The target is an HTH araC/xylS-type domain-containing protein.

Target sequence: MQPRPIAETSSPFPSPTQGLDWGNDHHHARIANVLRHMQAHFAEPLDINALADIASMSQSSLHQHFNAVTNASPLQYIKAIRLHRAQHLLSDSQLSVSEAAWEAGYQSLSQFSREYKRLFGDVPSRAVGSVVG

Starting nanobody (VHH), numbered sequentially along the chain: QVQLQESGGGLVQAGGSLRLSCAASGNISLFISAGWYRQAPGKEREFVAGIVVINFPSYADSVKGRFTISRDNAKNTVYLQMNSLKPEDTAVYYCAVSGEFGLYDIRDLDYWGQGTQVTVSS

Here is the predicted structure of the unmutated complex.
Amino acid sequence: MQPRPIAETSSPFPSPTQGLDWGNDHHHARIANVLRHMQAHFAEPLDINALADIASMSQSSLHQHFNAVTNASPLQYIKAIRLHRAQHLLSDSQLSVSEAAWEAGYQSLSQFSREYKRLFGDVPSRAVGSVVG
Amino acid sequence: QVQLQESGGGLVQAGGSLRLSCAASGNISLFISAGWYRQAPGKEREFVAGIVVINFPSYADSVKGRFTISRDNAKNTVYLQMNSLKPEDTAVYYCAVSGEFGLYDIRDLDYWGQGTQVTVSS
Repeated sequence: MQPRPIAETSSPFPSPTQGLDWGNDHHHARIANVLRHMQAHFAEPLDINALADIASMSQSSLHQHFNAVTNASPLQYIKAIRLHRAQHLLSDSQLSVSEAAWEAGYQSLSQFSREYKRLFGDVPSRAVGSVVG
Repeated sequence: QVQLQESGGGLVQAGGSLRLSCAASGNISLFISAGWYRQAPGKEREFVAGIVVINFPSYADSVKGRFTISRDNAKNTVYLQMNSLKPEDTAVYYCAVSGEFGLYDIRDLDYWGQGTQVTVSS
């Protein structure tokens, strides 16, 4: 009998299961822990070894299962977090374009601007006016 | 290769709702960006809504608050819930995906569906 996961907020420990049918189903929970970590630490340099440790997986297994859950590599996923965080900062704060890029974890304003425009269809400076009012 | 099949279009009264589905087959892990685009007669195809990875949606200004994009990886399907429909929403709606970040420039999309007609009568 599969245990029913409790619909709780994040827990550092999975609910104890009287241990029948351990299988690949727990890889989704491990990847969820990785995603939670990345959401909290998106502005820091990406550390694949740390993510693999959080998932209790080899790096190869991490990439495979992360892609299966997210349709992205860890690098692609953190880029999405950073760009969406930057958009939010530009819309909801008085930060300049360069300050928003820095806070989101970018070290190159030209790279930030290019990637932002490709994803959102407009330059970052256009978003700045939406929050000062 | 990825193959895309849209469904859920049709005729609806203004103010009504439709839910579009885009079922993907093939190697789903090859696409990062998925989106809905529409083309009215005599007009260029335009971005409607998109989703990057699993949970980062974006919307054209004309549909914000009325349309919701979502993605179900277990079913390999992208959805567009369209509420409060207007005659201006009448178009052929296309699903498209890319292996790279990119939603707004249609030349960045690698695979396209055949389209589904949405007609909103007044």

All structures here, and all gains or losses in binding, are computed rather than measured.

## Design 1: F101Y

In the binder's CDR3, Phe101 lies against target Gln76, Lys79, Ala80 and Leu83 and makes a backbone hydrogen bond to Arg118. With tyrosine there, predicted binding is reduced, so the starting design remains the incumbent. No reliable pose emerges, but the added hydroxyl may be hard to accommodate against this partly nonpolar helix face.

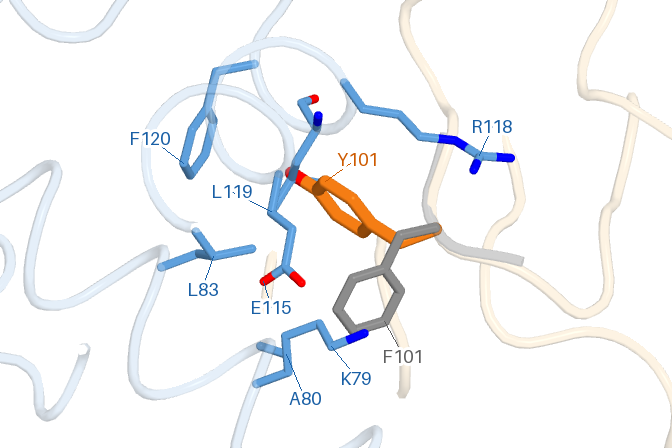
F101Y overlaid on the earlier pose near target Lys79, Ala80 and Leu83, with the old side chain gray, the new one orange and target residues blue. These views use one predicted model apiece and draw its polar contacts as dashes; the text follows the consensus of the predictions, so the two can differ.

## Design 2: S29T + S58A + Y104F

The binder's Ser29 (CDR1) has no steady partner, Ser58 (CDR2) grazes target His84 and Phe120, and Tyr104 (CDR3) rests on target Leu119, Phe120 and Gly121. The combination underperforms the incumbent in silico and cannot be placed with confidence. Losing the hydroxyl at 58 or 104 could matter, although the edits cannot be separated.

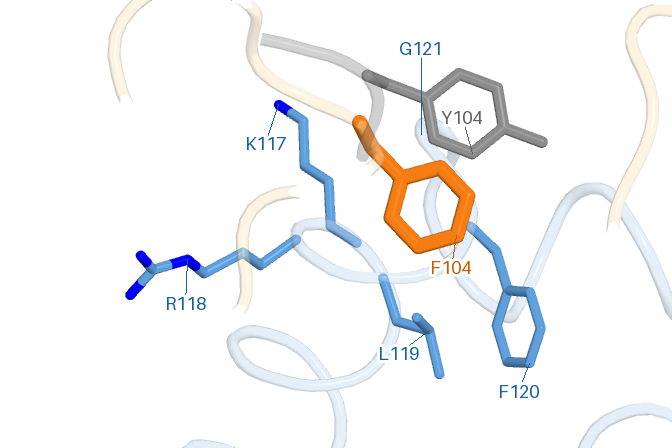
Y104F overlaid on the earlier pose, beside target Leu119, Phe120 and Gly121.

## Design 3: F56I

Phe56 in CDR2 covers a helical patch made of target Tyr77, Ala80, Ile81 and His84. The calculation disfavors isoleucine here. The new contacts are uncertain, but hydrophobicity alone seems insufficient: a flat ring can probably span this patch in a way that a smaller, branched side chain cannot.

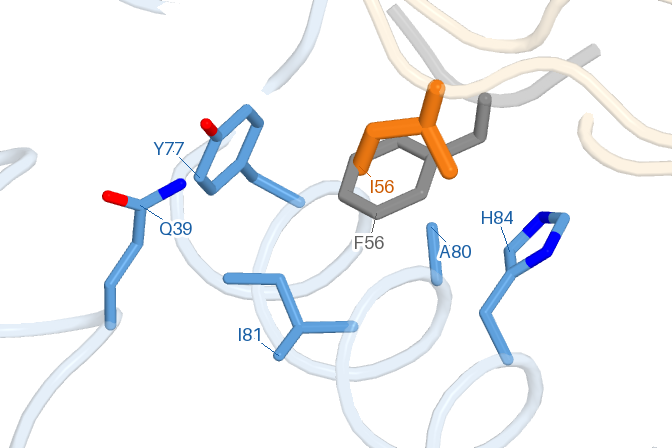
F56I with target Tyr77, Ala80, Ile81 and His84.

## Design 4: S58N

The binder's Ser58 only brushes target His84 and Phe120. The asparagine variant is predicted to bind better and becomes the incumbent. Asn58 hydrogen-bonds to His84, probably because its amide reaches farther than the serine hydroxyl. Elsewhere, binder Glu100 gains a salt bridge with target Arg118, while framework Asn73 loses its hydrogen bond to target Asn71.

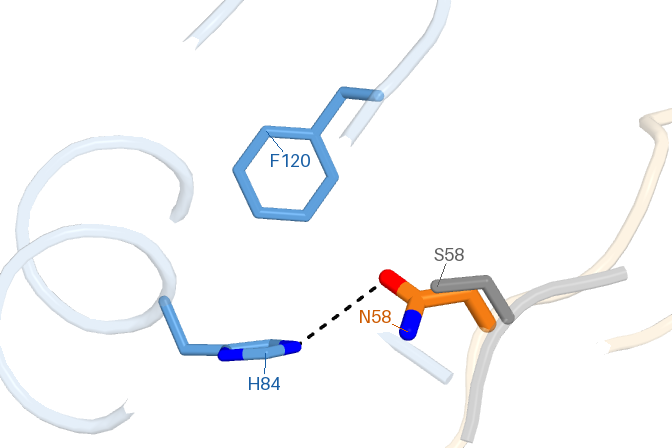
S58N beside target His84 and Phe120.

## Design 5: N55D + F101Y + Y104E

Asn55 in CDR2 hydrogen-bonds to target Tyr77 and the Pro16 backbone. In CDR3, Phe101 meets target Gln76, Lys79, Ala80 and Arg118, and Tyr104 touches target Gly121. Predicted binding is sharply reduced, leaving no dependable pose. Aspartate cannot donate a side-chain hydrogen bond as asparagine does, and glutamate replaces a ring with a charge. Either could add to any cost of Tyr101.

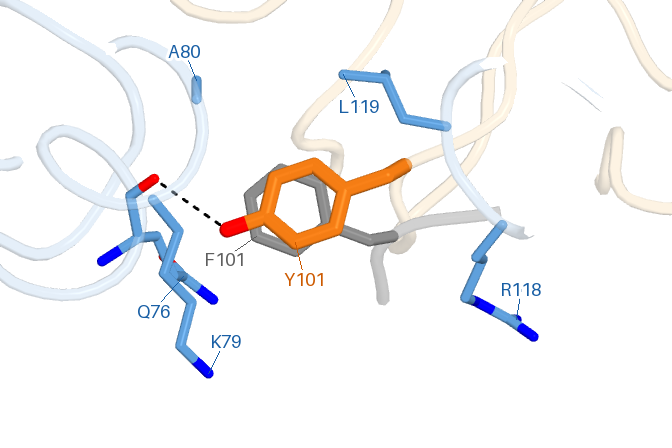
F101Y among target Gln76, Lys79, Ala80 and Arg118.

## Design 6: I28L + I32L + N55I

In CDR1, Ile28 makes no lasting contact and Ile32 sits against target Ala72 and Gln76. Binder Asn55 bonds to target Pro16 and Tyr77. This design is predicted to bind worse than the incumbent. Its placement is unresolved, but one plausible cost is that an isoleucine side chain at 55 cannot keep those hydrogen bonds.

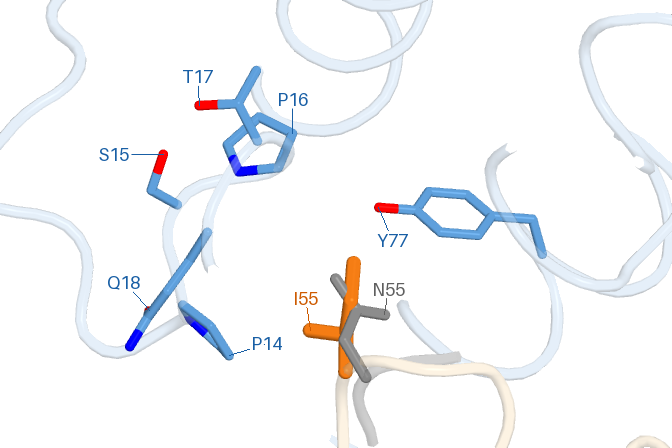
N55I near target Pro16 and Tyr77.

## Design 7: I32Y

This edit puts an aromatic ring where binder Ile32 meets target Ala72 and Gln76. It underperforms in silico by a wide margin. There is no trustworthy pose to inspect, though tyrosine may simply be too bulky for this junction of target loop and helix.

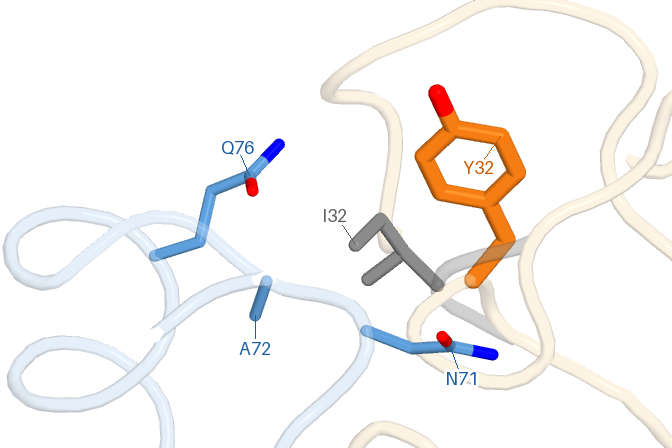
I32Y overlaid on the earlier pose, with target Asn71, Ala72 and Gln76.

## Design 8: V52I + G99R + G102L

Val52 in CDR2 contacts target Leu119. In CDR3, Gly99 has no regular partner and Gly102 skims target Arg118. The calculation strongly disfavors the set and settles on no clear pose. Every edit adds bulk, so crowding is possible, and Arg99 may also be unwelcome near a surface bearing Lys79 and Arg118.

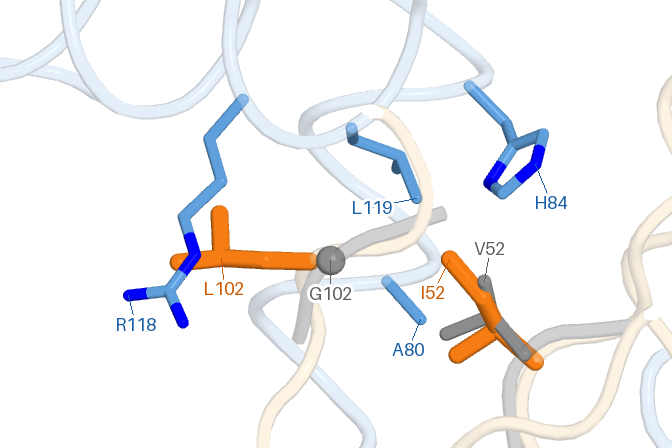
V52I + G102L overlaid on the earlier pose, near target His84, Arg118 and Leu119.

## Design 9: N58Y + F101Y + G102V

Binder Asn58 bonds to target His84, Phe101 lies on the target helix around Ala80, and Gly102 lightly touches target Arg118. Predicted binding is essentially unchanged, and the incumbent stays.

Tyr58 keeps the His84 bond and adds packing against target Gln87 and Phe120. Tyr101 hydrogen-bonds to the target's Gln76 backbone, Val102 leans on Arg118, and binder Val53 loses target Ala72. Tyrosine at 101 can therefore be accommodated, perhaps because the accompanying edits offset the cost it carries alone.

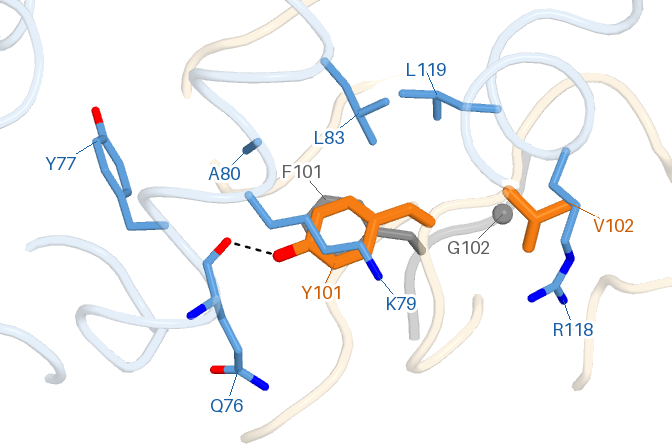
F101Y + G102V with target Gln76, Lys79, Ala80, Leu83 and Arg118.

## Design 10: V53G + I54P + F101L

In CDR2, Val53 touches target Ala72, Tyr77 and Ala80, and Ile54 touches target Leu20 and Thr70. Binder Phe101 contacts target Gln76, Lys79, Ala80 and Arg118. The design outperforms the incumbent in silico, and all three edits are carried forward.

The new residues themselves touch less: Gly53 grazes target Thr70 and Asn71, Pro54 rests on Thr70, and Leu101 on Lys79 and Ala80. However, binder Asn73 and the Ser29 backbone gain hydrogen bonds to target Asn71, and the Gly99 backbone bonds to target Gln76. Binder Val52 loses target Leu119, and Glu100 its salt bridge. Smaller side chains may let the loops settle into a better fit, though no single edit can take the credit.

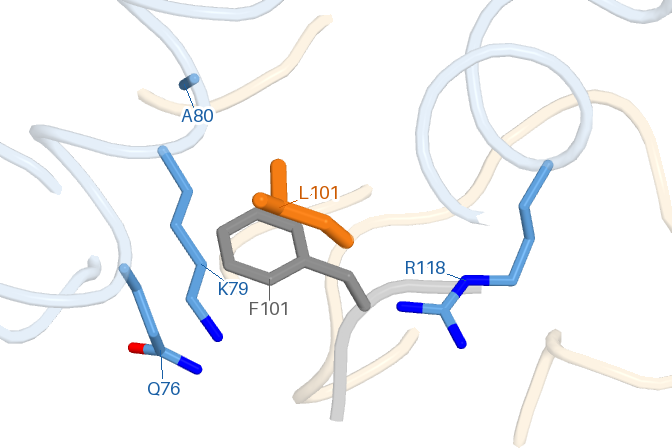
F101L against target Gln76, Lys79, Ala80 and Arg118.

## Design 11: F56T + E100I + L101W

Binder Phe56 spans the target patch from Tyr77 to His84, Glu100 just reaches target Gln76, and Leu101 sits on target Lys79 and Ala80. The result is predicted to bind far worse, with no reliable geometry. Removing the ring at 56 is a likely contributor, given design 3, and tryptophan may overfill the site at 101.

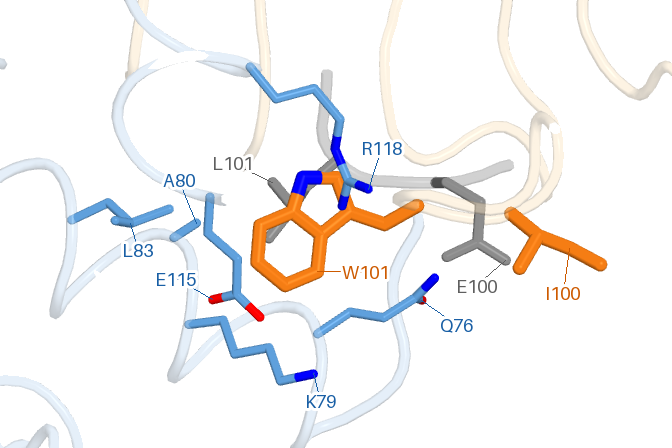
E100I + L101W overlaid on the earlier pose, near target Gln76, Lys79, Ala80 and Arg118.

## Design 12: I32L + G99D + G102V

Binder Ile32 contacts target Ala72 and Gln76 and shares a backbone hydrogen bond with Asn71. The binder's Gly99 backbone bonds to Gln76, while Gly102 brushes target Arg118 and Leu119. Predicted binding is improved, making this the incumbent.

Leu32 retains the packing and Asp99 the Gln76 bond, although binder residues 29 and 32 lose their backbone bonds to Asn71. Val102 now presses against Arg118, and binder Glu100 regains its salt bridge to it. Fuller engagement of that arginine is a plausible explanation. Still, Leu32 and Val102 each appear in an earlier design that brings no gain, so context seems to matter.

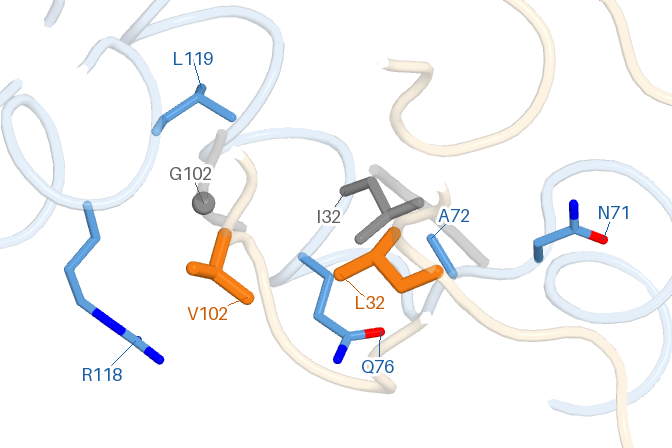
I32L + G102V with target Ala72, Gln76, Arg118 and Leu119.

## Design 13: I106P

Ile106 in CDR3 has no persistent contact with the target. Proline is favored by the calculation and is carried forward, although it makes no steady contact either. The binder's Tyr104 switches its backbone hydrogen bond from target Arg118 to Leu119, and Val52 gains target His84. Binder Asn55 and Leu103 lose target Pro14 and Leu119, respectively. The effect is presumably indirect, perhaps through proline restricting CDR3 to a suitable shape.

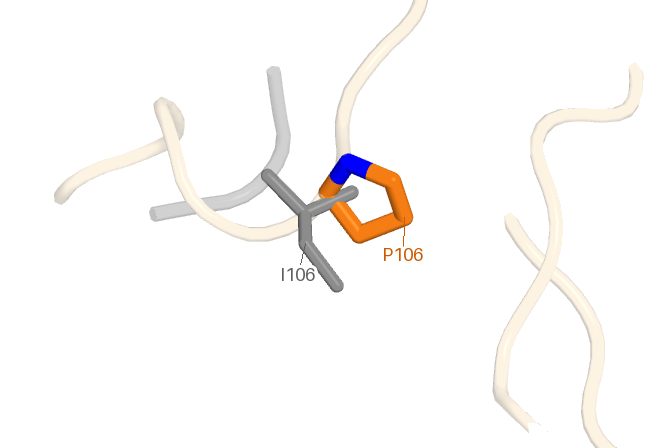
I106P with the old binder overlaid on the new pose and no target residue close enough to draw.

## Design 14: L32A + N58E + L101Y

Binder Leu32 rests on target Ala72 and Gln76, Asn58 bonds to target His84, and Leu101 meets target Lys79 and Ala80. Predicted binding falls steeply, and the pose is undetermined. Each edit has a possible cost: alanine removes packing surface, glutamate changes reach and charge near His84, and tyrosine restores bulk at 101.

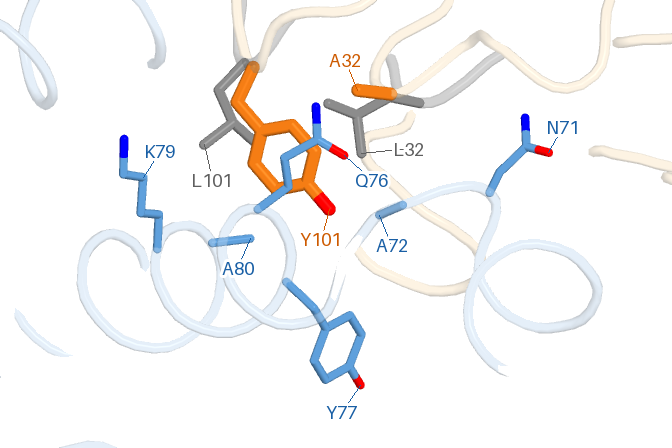
L32A + L101Y near target Ala72, Gln76, Lys79 and Ala80.

## Design 15: G53V + N58S + V102A

Binder Gly53 skims target Thr70, Asn58 bonds to target His84, and Val102 lies against target Arg118. The design heavily underperforms the incumbent in silico.

Val53 now contacts target Asn71 and Ala102 still reaches Arg118, but Ser58 lacks the His84 bond. Binder Pro54, Phe56 and Asp99 lose their respective contacts with target Thr70, Tyr77 and Gln76. New packing against target Pro14 and Leu119 apparently does not compensate. The missing bond and a displaced CDR2 could both contribute.

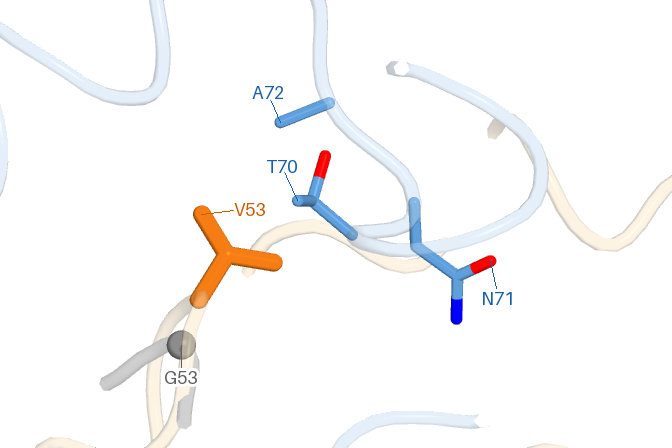
G53V beside target Thr70, Asn71 and Ala72.

## Design 16: G53V + N58S + V102G

The same binder positions, facing target Thr70, His84 and Arg118, all return to their starting residues. This set is strongly disfavored by the calculation and yields no convincing pose. Its resemblance to design 15 points toward the shared G53V + N58S pair, without separating the two or excluding a cost from shrinking Val102.

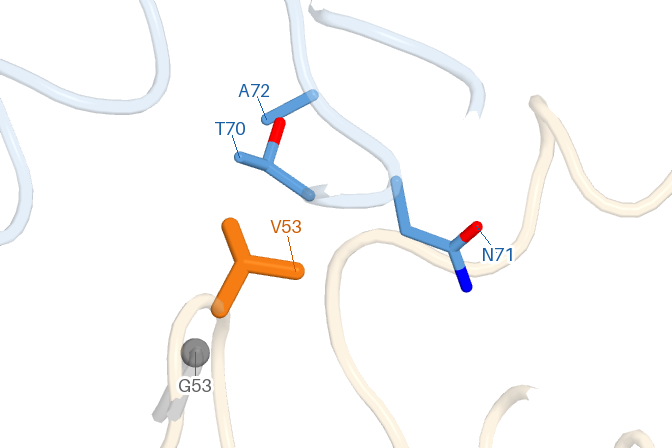
G53V shown with target Thr70, Asn71 and Ala72.

## Design 17: N55Q + Y104H + D108E

In the incumbent, Asn55 only grazes target Gln39 and Tyr77, and Asp108 in CDR3 scarcely reaches target Arg118. Binder Tyr104 lies on target Phe120 and pairs backbones with Leu119. Predicted binding is about the same, so the edits are not kept.

Gln55 hydrogen-bonds to target Tyr77 and the backbones of Pro16 and Gln18, and also touches Leu20. His104 preserves the tyrosine's contacts, Glu108 forms a salt bridge with Arg118, and binder Pro54 loses Tyr77. The contacts do not explain why these additions bring no net gain.

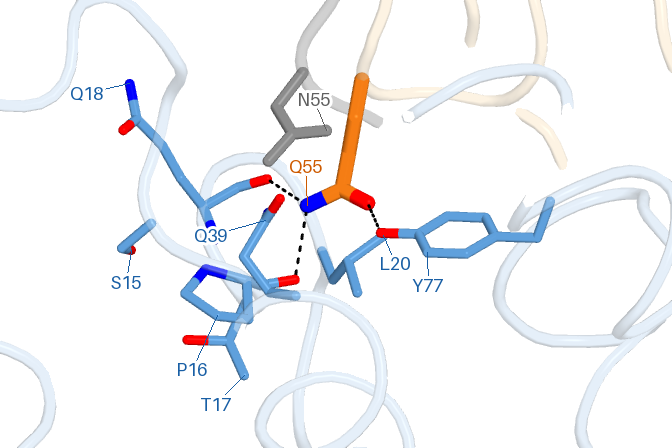
N55Q among target Pro16, Gln18, Leu20 and Tyr77.

## What this target wants from a binder

Design 13 is the best overall and is predicted to bind far better than the start, with a confidently modelled interface. It carries I32L + V53G + I54P + S58N + G99D + F101L + G102V + I106P.

Final sequence: QVQLQESGGGLVQAGGSLRLSCAASGNISLFLSAGWYRQAPGKEREFVAGIVGPNFPNYADSVKGRFTISRDNAKNTVYLQMNSLKPEDTAVYYCAVSDELVLYDPRDLDYWGQGTQVTVSS

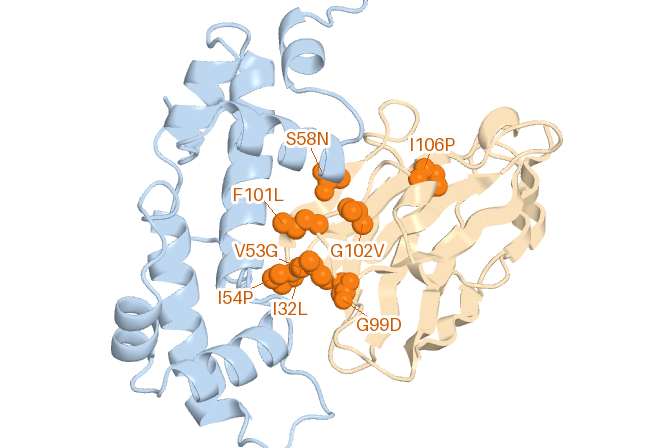
The final complex, with the target pale blue, the binder pale orange and the side chains that differ from the start as orange spheres.

The predictions favor nonpolar coverage of the target helix from Gln76 to His84. That means an aromatic ring at binder position 56, with medium aliphatic side chains at 32 and 101. At 58, they favor a side chain that can reach and hydrogen-bond to target His84, with asparagine the best supported.

Around target Arg118, the favored arrangement is an acidic residue at binder position 100 and a small hydrophobe at 102, though neither is tested alone. Nearby, a ring at 104 covers target Phe120 while its backbone pairs with Leu119. Loop shape also appears to count: the binder's Pro106 is favored by itself, and Gly53 and Pro54 together with Leu101.

The predictions argue most directly against tyrosine at 32, isoleucine in place of Phe56, and tyrosine at 101 as a lone edit. Restoring Val53 and Ser58 while shrinking Val102 is also strongly disfavored, and extra polar contacts do not necessarily improve predicted binding.